# Binding a helix-and-strand surface of Lon protease 1

A phenylalanine, set on a helix between an arginine and an aspartate, is the landmark of this site on bacterial Lon protease 1. Beside it lies a strand bearing both nonpolar and acidic side chains. The binder was a 70-residue helical minibinder. All structures here were modeled, so read every effect on binding as a prediction rather than a measurement.

Target sequence: MRLALEVRRRVKEQQKRIGAAEFRNTHFSYTIGTEGVEKFVSTPELQSQSGIGDEPLECGQIWTLSPGGQEEHPGLFRLEVTEGPGSGVRVLNNPVPAPFKESIRCAEQNLYARATQLVGDRDPREHEFSVQIRGFDAAKSGAKTGVASLIALSSALLRKSVRGGLVVVGEVTLGGTIEPVHNAVSLAELAIEKGAKSLLLPVACRKQLFDLSDDMATKLDIEFYQDARDALLKALVD

Starting binder: MGDGIPTPAEIREGLRKLARAAEAARAAGDIDSDNIAFHADLYLRRYDRTGDLKLLRVARVQAERLRRRQ

In silico complex, binder last:
């Protein structure tokens, strides 16, 4: 009860600041602590015009679908990474969603451990990466987005864009393994709704194609990857 | 595969070729070719069931991708 009132109060304060039309298009998120709402973030929701387009993204940018986590629905996110002199990966979101922090950390460690295989002669340890994640529906945390994070970091470092219309799904463990994804049909539905042309899934998902409706099967080009390097090579354009 | 409406015999032949390509890909450890053959087979079977030409087009694209890898 108390937390709901606090959230409503903060949402109303944002409404006063940004006006009615912009407010309707704003996504709100928060963290609950022992003392109430600790971290409150407002994020503009994309309209259809700002959905997935046909053109390659800027280097370091990628569309991804979070398959969801414990008690969270699937959702569309865009990662945006810039690269500069320095070292380390810095997430600029404030606050950083904890599930995304786990994914970006695993992506960073995989990039370091497998740099030669992923980015060749470029040394990611000699570069500072600044990262933002943006949500495009009700989902807020960016859970299980490590493969897309790895691709975005590599895209920024290599200065190679991700091809247009692509959405990538997957989580990479600290050890480099691709986690299973069990809701590929739901993700395909969401990808179609958001205007994707192609959906890149872990290869373990391919049996789930039997569960796609015939209508969905004609609307989306579904591709598979075996590991993070394979995903990277299939996502980047030369 | 041709560029028109396939006959039932042409569909069966296409499915046989895809099954053999998948088997050869698995034997060679060629996971990409196996996945492309799986994709083409699935969509050709869906076309055979429904008559939806969009499904046939998808199957033909995947079959051409598979051919180019040979």
């Amino acid at each position: 009860m108390r937390l709901a009132l606090e959230v409503r109060r903060r949402v109303k304060e944002q409404q006063k600041r940004i006006g009615a039309a912009e407010f309707r298009n704003t996504h709100f998120s928060y963290t609950i602590g022992t003392e109430g709402v600790e971290k409150f973030v407002s994020t503009p929701e994309l309209q259809s015009q700002s959905g997935i387009g046909d053109e390659p993204l800027e280097c370091g940018q990628i569309w991804t679908l979070s398959p969801g986590g414990q008690e969270e629905h699937p959702g569309l996110f865009r990662l945006e990474v810039t690269e500069g002199p320095g070292s380390g990966v810095r997430v600029l979101n404030n606050p950083v969603p904890a599930p995304f922090k786990e994914s970006i950390r695993c992506a960073e460690q995989n990039l370091y451990a497998r740099a030669t295989q992923l980015v060749g002669d470029r040394d990611p340890r000699e570069h500072e990466f600044s990262v933002q994640i943006r949500g495009f529906d009700a989902a807020k945390s960016g859970a299980k987005t490590g493969v897309a994070s790895l691709i975005a970091l590599s895209s920024a470092l290599l200065r190679k864009s991700v091809r247009g219309g692509l959405v990538v799904v997957g989580e990479v463990t600290l050890g480099g393994t691709i986690e299973p994804v069990h809701n590929a049909v739901s993700l395909a539905e969401l990808a179609i709704e958001k205007g994707a042309k192609s959906l890149l899934l872990p290869v373990a998902c391919r049996k789930q194609l039997f569960d796609l409706s015939d209508d969905m099967a004609t609307k989306l080009d579904i591709e598979f990857y075996q590991d993070a390097r394979d995903a990277l090579l299939k996502a980047l354009v030369d | 595969m041709g560029d028109g409406i396939p006959t039932p015999a042409e569909i069966r032949e296409g499915l046989r070729k895809l099954a053999r390509a998948a088997e050869a890909a698995r034997a060679a450890g060629d996971i990409d070719s196996d996945n492309i053959a799986f994709h083409a087979d699935l969509y050709l079977r869906r076309y055979d069931r429904t008559g939806d030409l969009k499904l046939l087009r998808v199957a033909r694209v995947q079959a051409e991708r598979l051919r180019r890898r040979q």

The binder's second helix lay across that phenylalanine, target F210, and reached target I222 on the strand. Its third helix met target D214 and T218. Each trial was built on and compared with the baseline, meaning the best design up to that point.

## Trial 1: D32E/V58K

With D32E/V58K, predicted affinity for the target improved greatly, and the variant became the baseline. On helix 2, binder E32 behaved like the aspartate before it, pairing with target K234 while sitting near the like charge of D230. On helix 3, V58 had made no lasting contact, whereas K58 formed a salt bridge with target D221, hydrogen-bonded to the backbone of A217 and rested against T218. Binder Y43 gave up its own hold on target A217. The lysine's contacts offered a plausible explanation, but this trial did not separate the two changes.

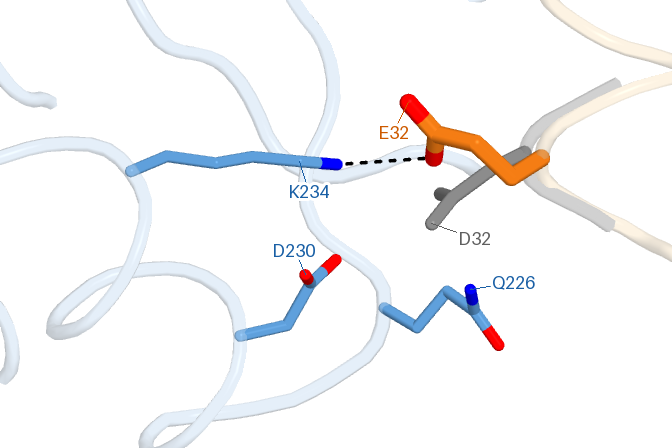
D32E near target Q226, D230 and K234, with the old side chain in gray, the new one in orange and target residues in blue. Here and below, any dashes link polar atoms that lie close in one sampled model; a bond that most other predictions lack is treated as absent in the text.

## Trial 2: E32Y/H39Y

The E32Y/H39Y variant was predicted to bind far less tightly than the baseline. Binder E32 had paired with target K234, while H39 had lain against I222 and F224 on the target's strand and hydrogen-bonded to the I222 backbone. The variant could not be placed reliably on the target. The missing charge, crowding by the larger ring at position 39, or both may have been responsible.

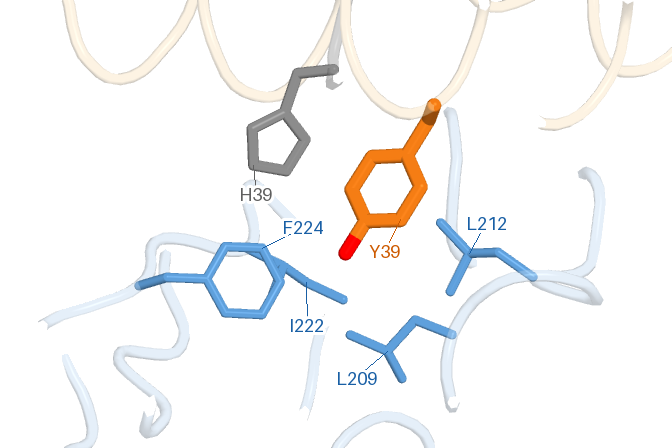
H39Y with target L209, L212, I222 and F224.

## Trial 3: I31H/F38D

Carrying I31H/F38D, the modeled complex appeared far less stable than the baseline. Binder I31 had touched target Q226, and F38 had nestled among R206, L209, F210 and F224. No dependable binding arrangement emerged. A small, charged aspartate is probably a poor substitute for a ring in that largely nonpolar patch, though I31H may have contributed.

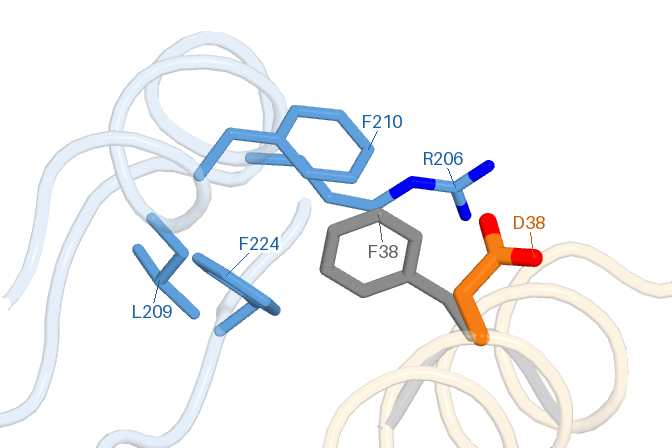
F38D, overlaid on the baseline's pose, with target R206, L209, F210 and F224.

## Trial 4: R46Y/L55Y

So here was the prediction for R46Y/L55Y: much worse binding. Binder R46 had formed a salt bridge with target D214 and hydrogen bonds to the backbone of L209 and L212. Binder L55, on helix 3, had leaned on target A217 and T218. The variant's position was too uncertain to read new contacts. Tyrosine lacks arginine's charge and its fan of hydrogen-bond donors, a likely cost that could not be separated from the added bulk at position 55.

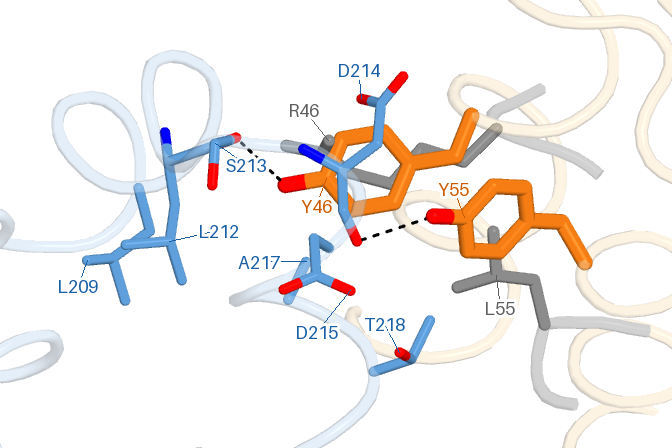
R46Y/L55Y with target residues including L209, L212, D214, A217 and T218.

## Trial 5: D34L

The change was D34L, and computed affinity worsened sharply. Binder D34, on helix 2, had formed a salt bridge with target R206. Leucine cannot make that pairing, and the model no longer settled on a convincing complex. Because this change came alone, it suggested that R206 needed an acidic partner here.

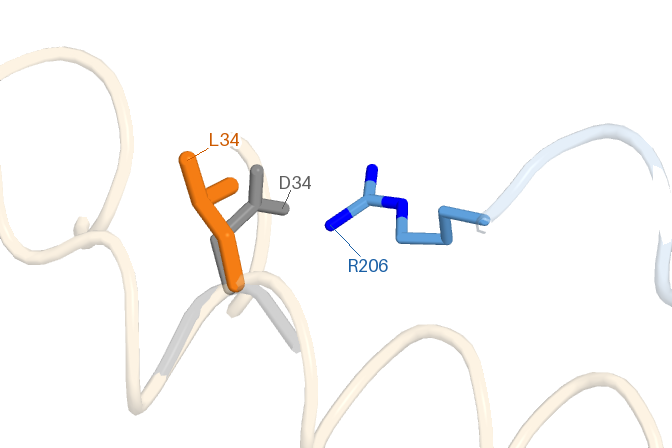
D34L, overlaid on the baseline's pose, beside target R206.

## Trial 6: R49N/L55S

Taken as a pair, R49N/L55S gave a variant expected to bind far less tightly than the baseline. Binder R49 had joined R46 in pairing with target D214, and binder L55 had covered target A217 and T218. The model gave no trustworthy placement. Asparagine removed a charge and serine removed nonpolar surface, and either loss could have mattered.

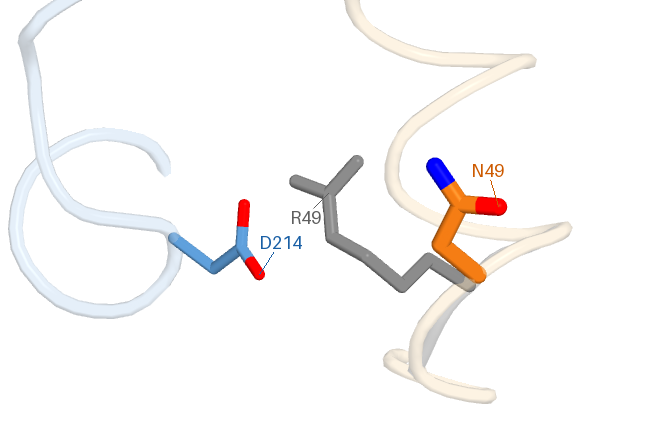
R49N, overlaid on the baseline's pose, beside target D214.

## Trial 7: K58I

With K58I, the computed complex looked much less stable than the baseline. Isoleucine only grazed target A217 and T218, and the lysine's salt bridge to D221 and hydrogen bond to the A217 backbone were gone. Elsewhere, binder Y43 returned to target A217, while binder F38 and H39 lost some packing. Position 58 seemed to need lysine's reach and charged tip, which a branched nonpolar side chain could not supply.

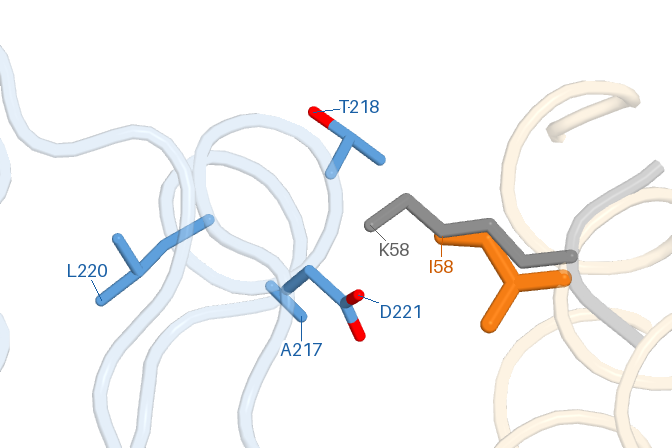
K58I with target A217, T218, L220 and D221.

## Trial 8: Y43F/R46H

For Y43F/R46H, the forecast was this: far worse binding. Binder Y43 had only brushed target A217, L220 and D221, whereas R46 had engaged D214 and the backbone of L209 and L212. No reliable pose showed what replaced those contacts. Histidine is shorter than arginine and mostly neutral, making R46H the likelier suspect, although Y43F was not tested separately.

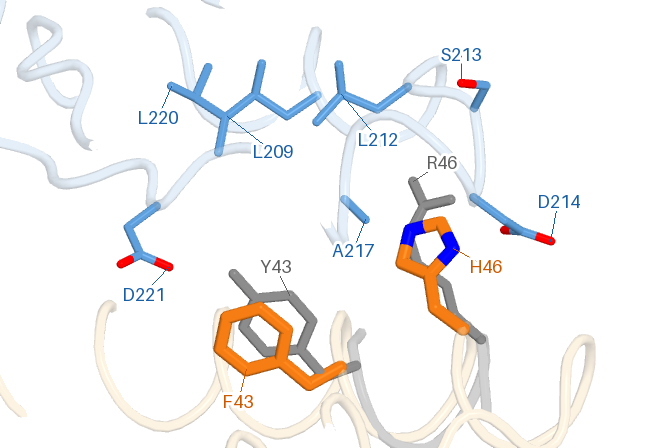
Y43F/R46H with target residues including L209, L212, D214, A217 and D221.

## Trial 9: Y43R

Next came Y43R, and predicted affinity fell steeply. The binder's tyrosine had made only glancing contact with the target, yet with arginine there the model could not confidently dock the binder. The old contacts did not explain this. One possibility was repulsion from the binder's own R46 and K58, which served the same stretch of the target.

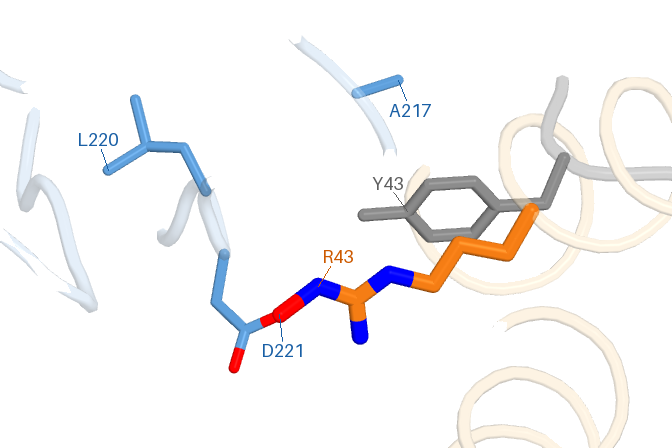
Y43R with target A217, L220 and D221.

## Trial 10: H39L

Taken alone, H39L was predicted to tighten binding, and the variant became the new baseline. Binder L39 kept histidine's packing against target I222 and F224 but gave up the hydrogen bond to the I222 backbone. Binder R46 gained a hydrogen bond to the backbone of target F210 and left A217, while binder L42 lost touch with target L209. A compact nonpolar side chain apparently suited the greasy strand residues well enough to outweigh the lost bond.

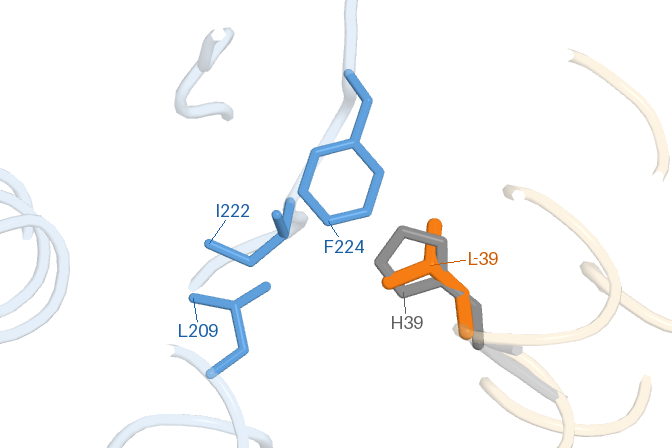
H39L with target L209, I222 and F224.

## Trial 11: F38W/Y43W

Carrying F38W/Y43W, the modeled complex appeared less stable than the baseline. Binder W38 retained contact with target R206, F210 and F224 and spread onto K207 and L209, while W43 settled against A217. However, binder R46 no longer packed against target L212, nor binder K58 against target T218. The larger rings may have disturbed their neighbors, so that wider contact did not mean a better fit.

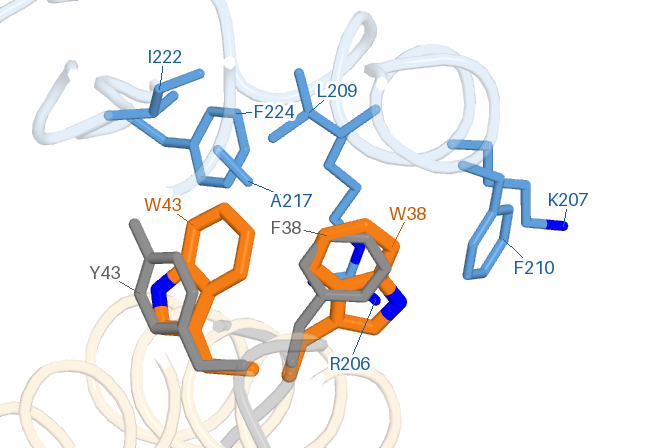
F38W/Y43W with target residues including R206, K207, F210, A217 and F224.

## Trial 12: R12E

So here was the result for R12E: predicted binding stayed about the same, and the change was not kept. Position 12 lay on the binder's first helix, where neither arginine nor glutamate made a persistent contact with the target. That probably explained why even a charge reversal was tolerated.

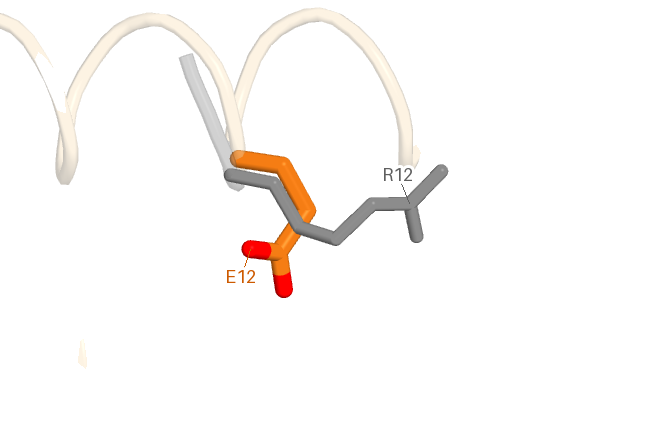
R12E, with no target residue near enough to be drawn.

## Trial 13: K58H

With K58H, modeled affinity worsened greatly. Binder H58 lay against target T218 and hydrogen-bonded to its backbone. It lacked the lysine's salt bridge to D221, along with the bonds to the backbone of A217 and L220 seen in this baseline. Polarity alone seemed insufficient without length and a dependable positive charge.

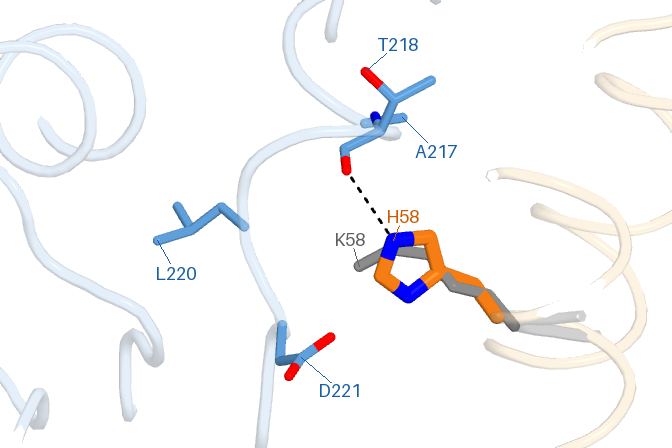
K58H with target A217, T218, L220 and D221.

## Trial 14: I31M

On its own, I31M gave a variant expected to bind about as tightly as the baseline, which stayed in place. Methionine rested on target Q226 as isoleucine had, and binder L42 regained contact with target L209. This position at the start of helix 2 appeared to accept either nonpolar shape.

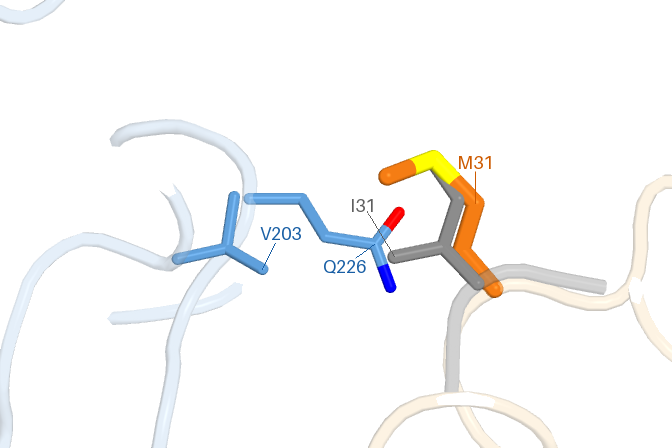
I31M with target V203 and Q226.

## Trial 15: E32I/L39R

Bearing E32I/L39R, the predicted complex looked far less stable than the baseline. The changes removed the acid that had paired with target K234 and put a charge where leucine had met target I222 and F224. The binder's placement became uncertain. As in trial 2, positions 32 and 39 changed together, so neither could take the blame alone.

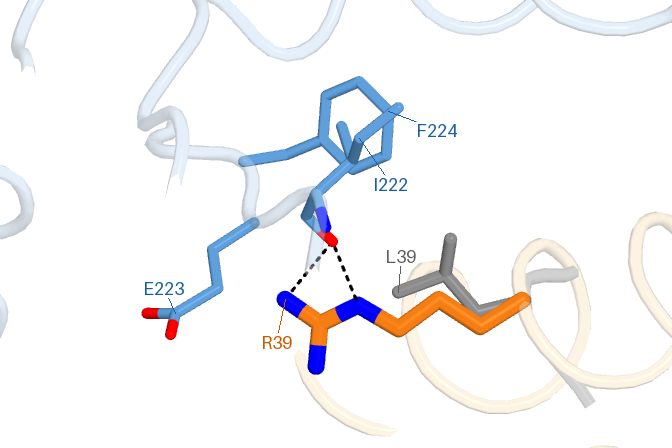
L39R with target I222, E223 and F224.

## Trial 16: D34E

For D34E, the computed verdict was this: about the same binding, so the baseline stood. Binder E34 preserved the salt bridge with target R206 and also lay against that residue, while binder K58 added a hydrogen bond to the backbone of target T218. Set beside D34L, this suggested that negative charge mattered more than length at position 34.

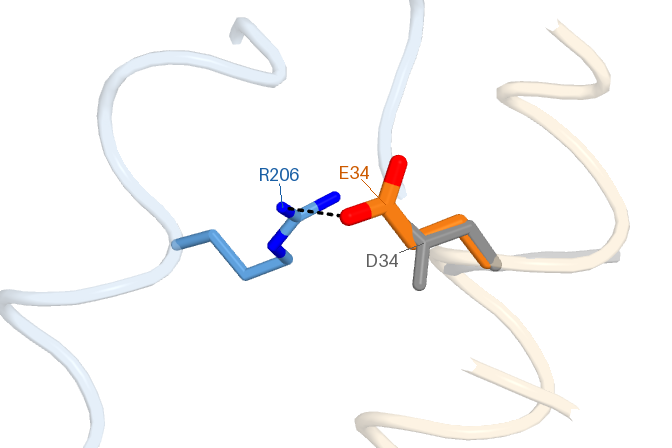
D34E beside target R206.

## Trial 17: K58I

K58I was tried again, now on the baseline containing L39, and predicted affinity worsened. Isoleucine packed against target T218 but lost the salt bridge to D221 and the backbone bonds to A217 and L220. Binder Y43 picked up a hydrogen bond to the backbone of target A217. That may have made the drop milder than in trial 7, but it did not make up for the lysine.

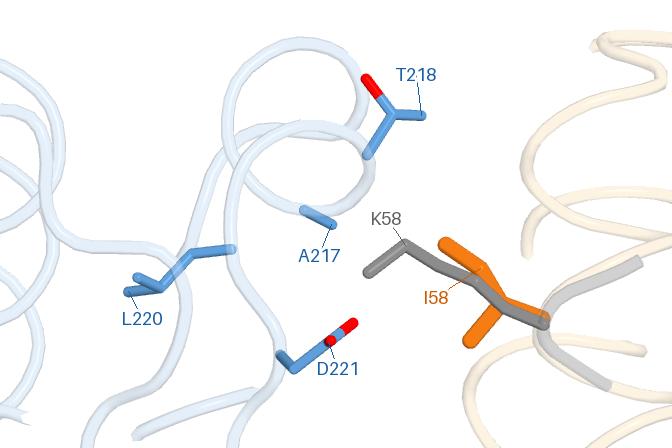
K58I amid target A217, T218, L220 and D221.

## The resulting design and its lessons

The best design overall came from trial 10 and carried D32E/H39L/V58K. It was predicted to bind far better than the starting binder, and its interface was modeled with confidence.

Final binder: MGDGIPTPAEIREGLRKLARAAEAARAAGDIESDNIAFLADLYLRRYDRTGDLKLLRKARVQAERLRRRQ

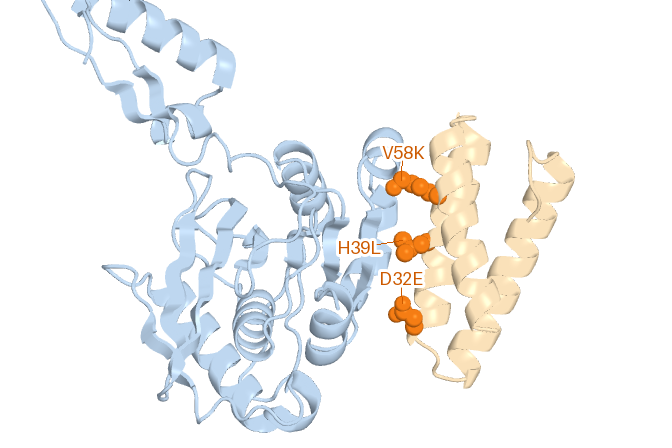
The whole final complex, with the target in pale blue, the binder in pale orange and side chains that differ from the start as orange spheres.

The predictions favored a nonpolar center flanked by matched charges. At the center, binder F38 covered target R206, F210 and F224, and leucine at position 39 suited target I222 and F224 better than histidine did. On one flank, they favored an acid, either aspartate or glutamate, at binder position 34 opposite target R206. On the other, they favored lysine at position 58, reaching target D221 and the nearby backbone.

They also favored keeping binder R46 and R49 against target D214, an acid at position 32 near target K234, and binder L55 on target A217 and T218. The evidence for these, as for F38, came only from paired changes. Positions 12 and 31 tolerated glutamate and methionine, respectively.

For predicted binding, the clearest things to avoid were removing the charge at position 34 or 58 and putting arginine at 43. Paired changes also cautioned against a charge at 38 or 39, larger rings at 38, 39 or 43, and a ring in place of R46.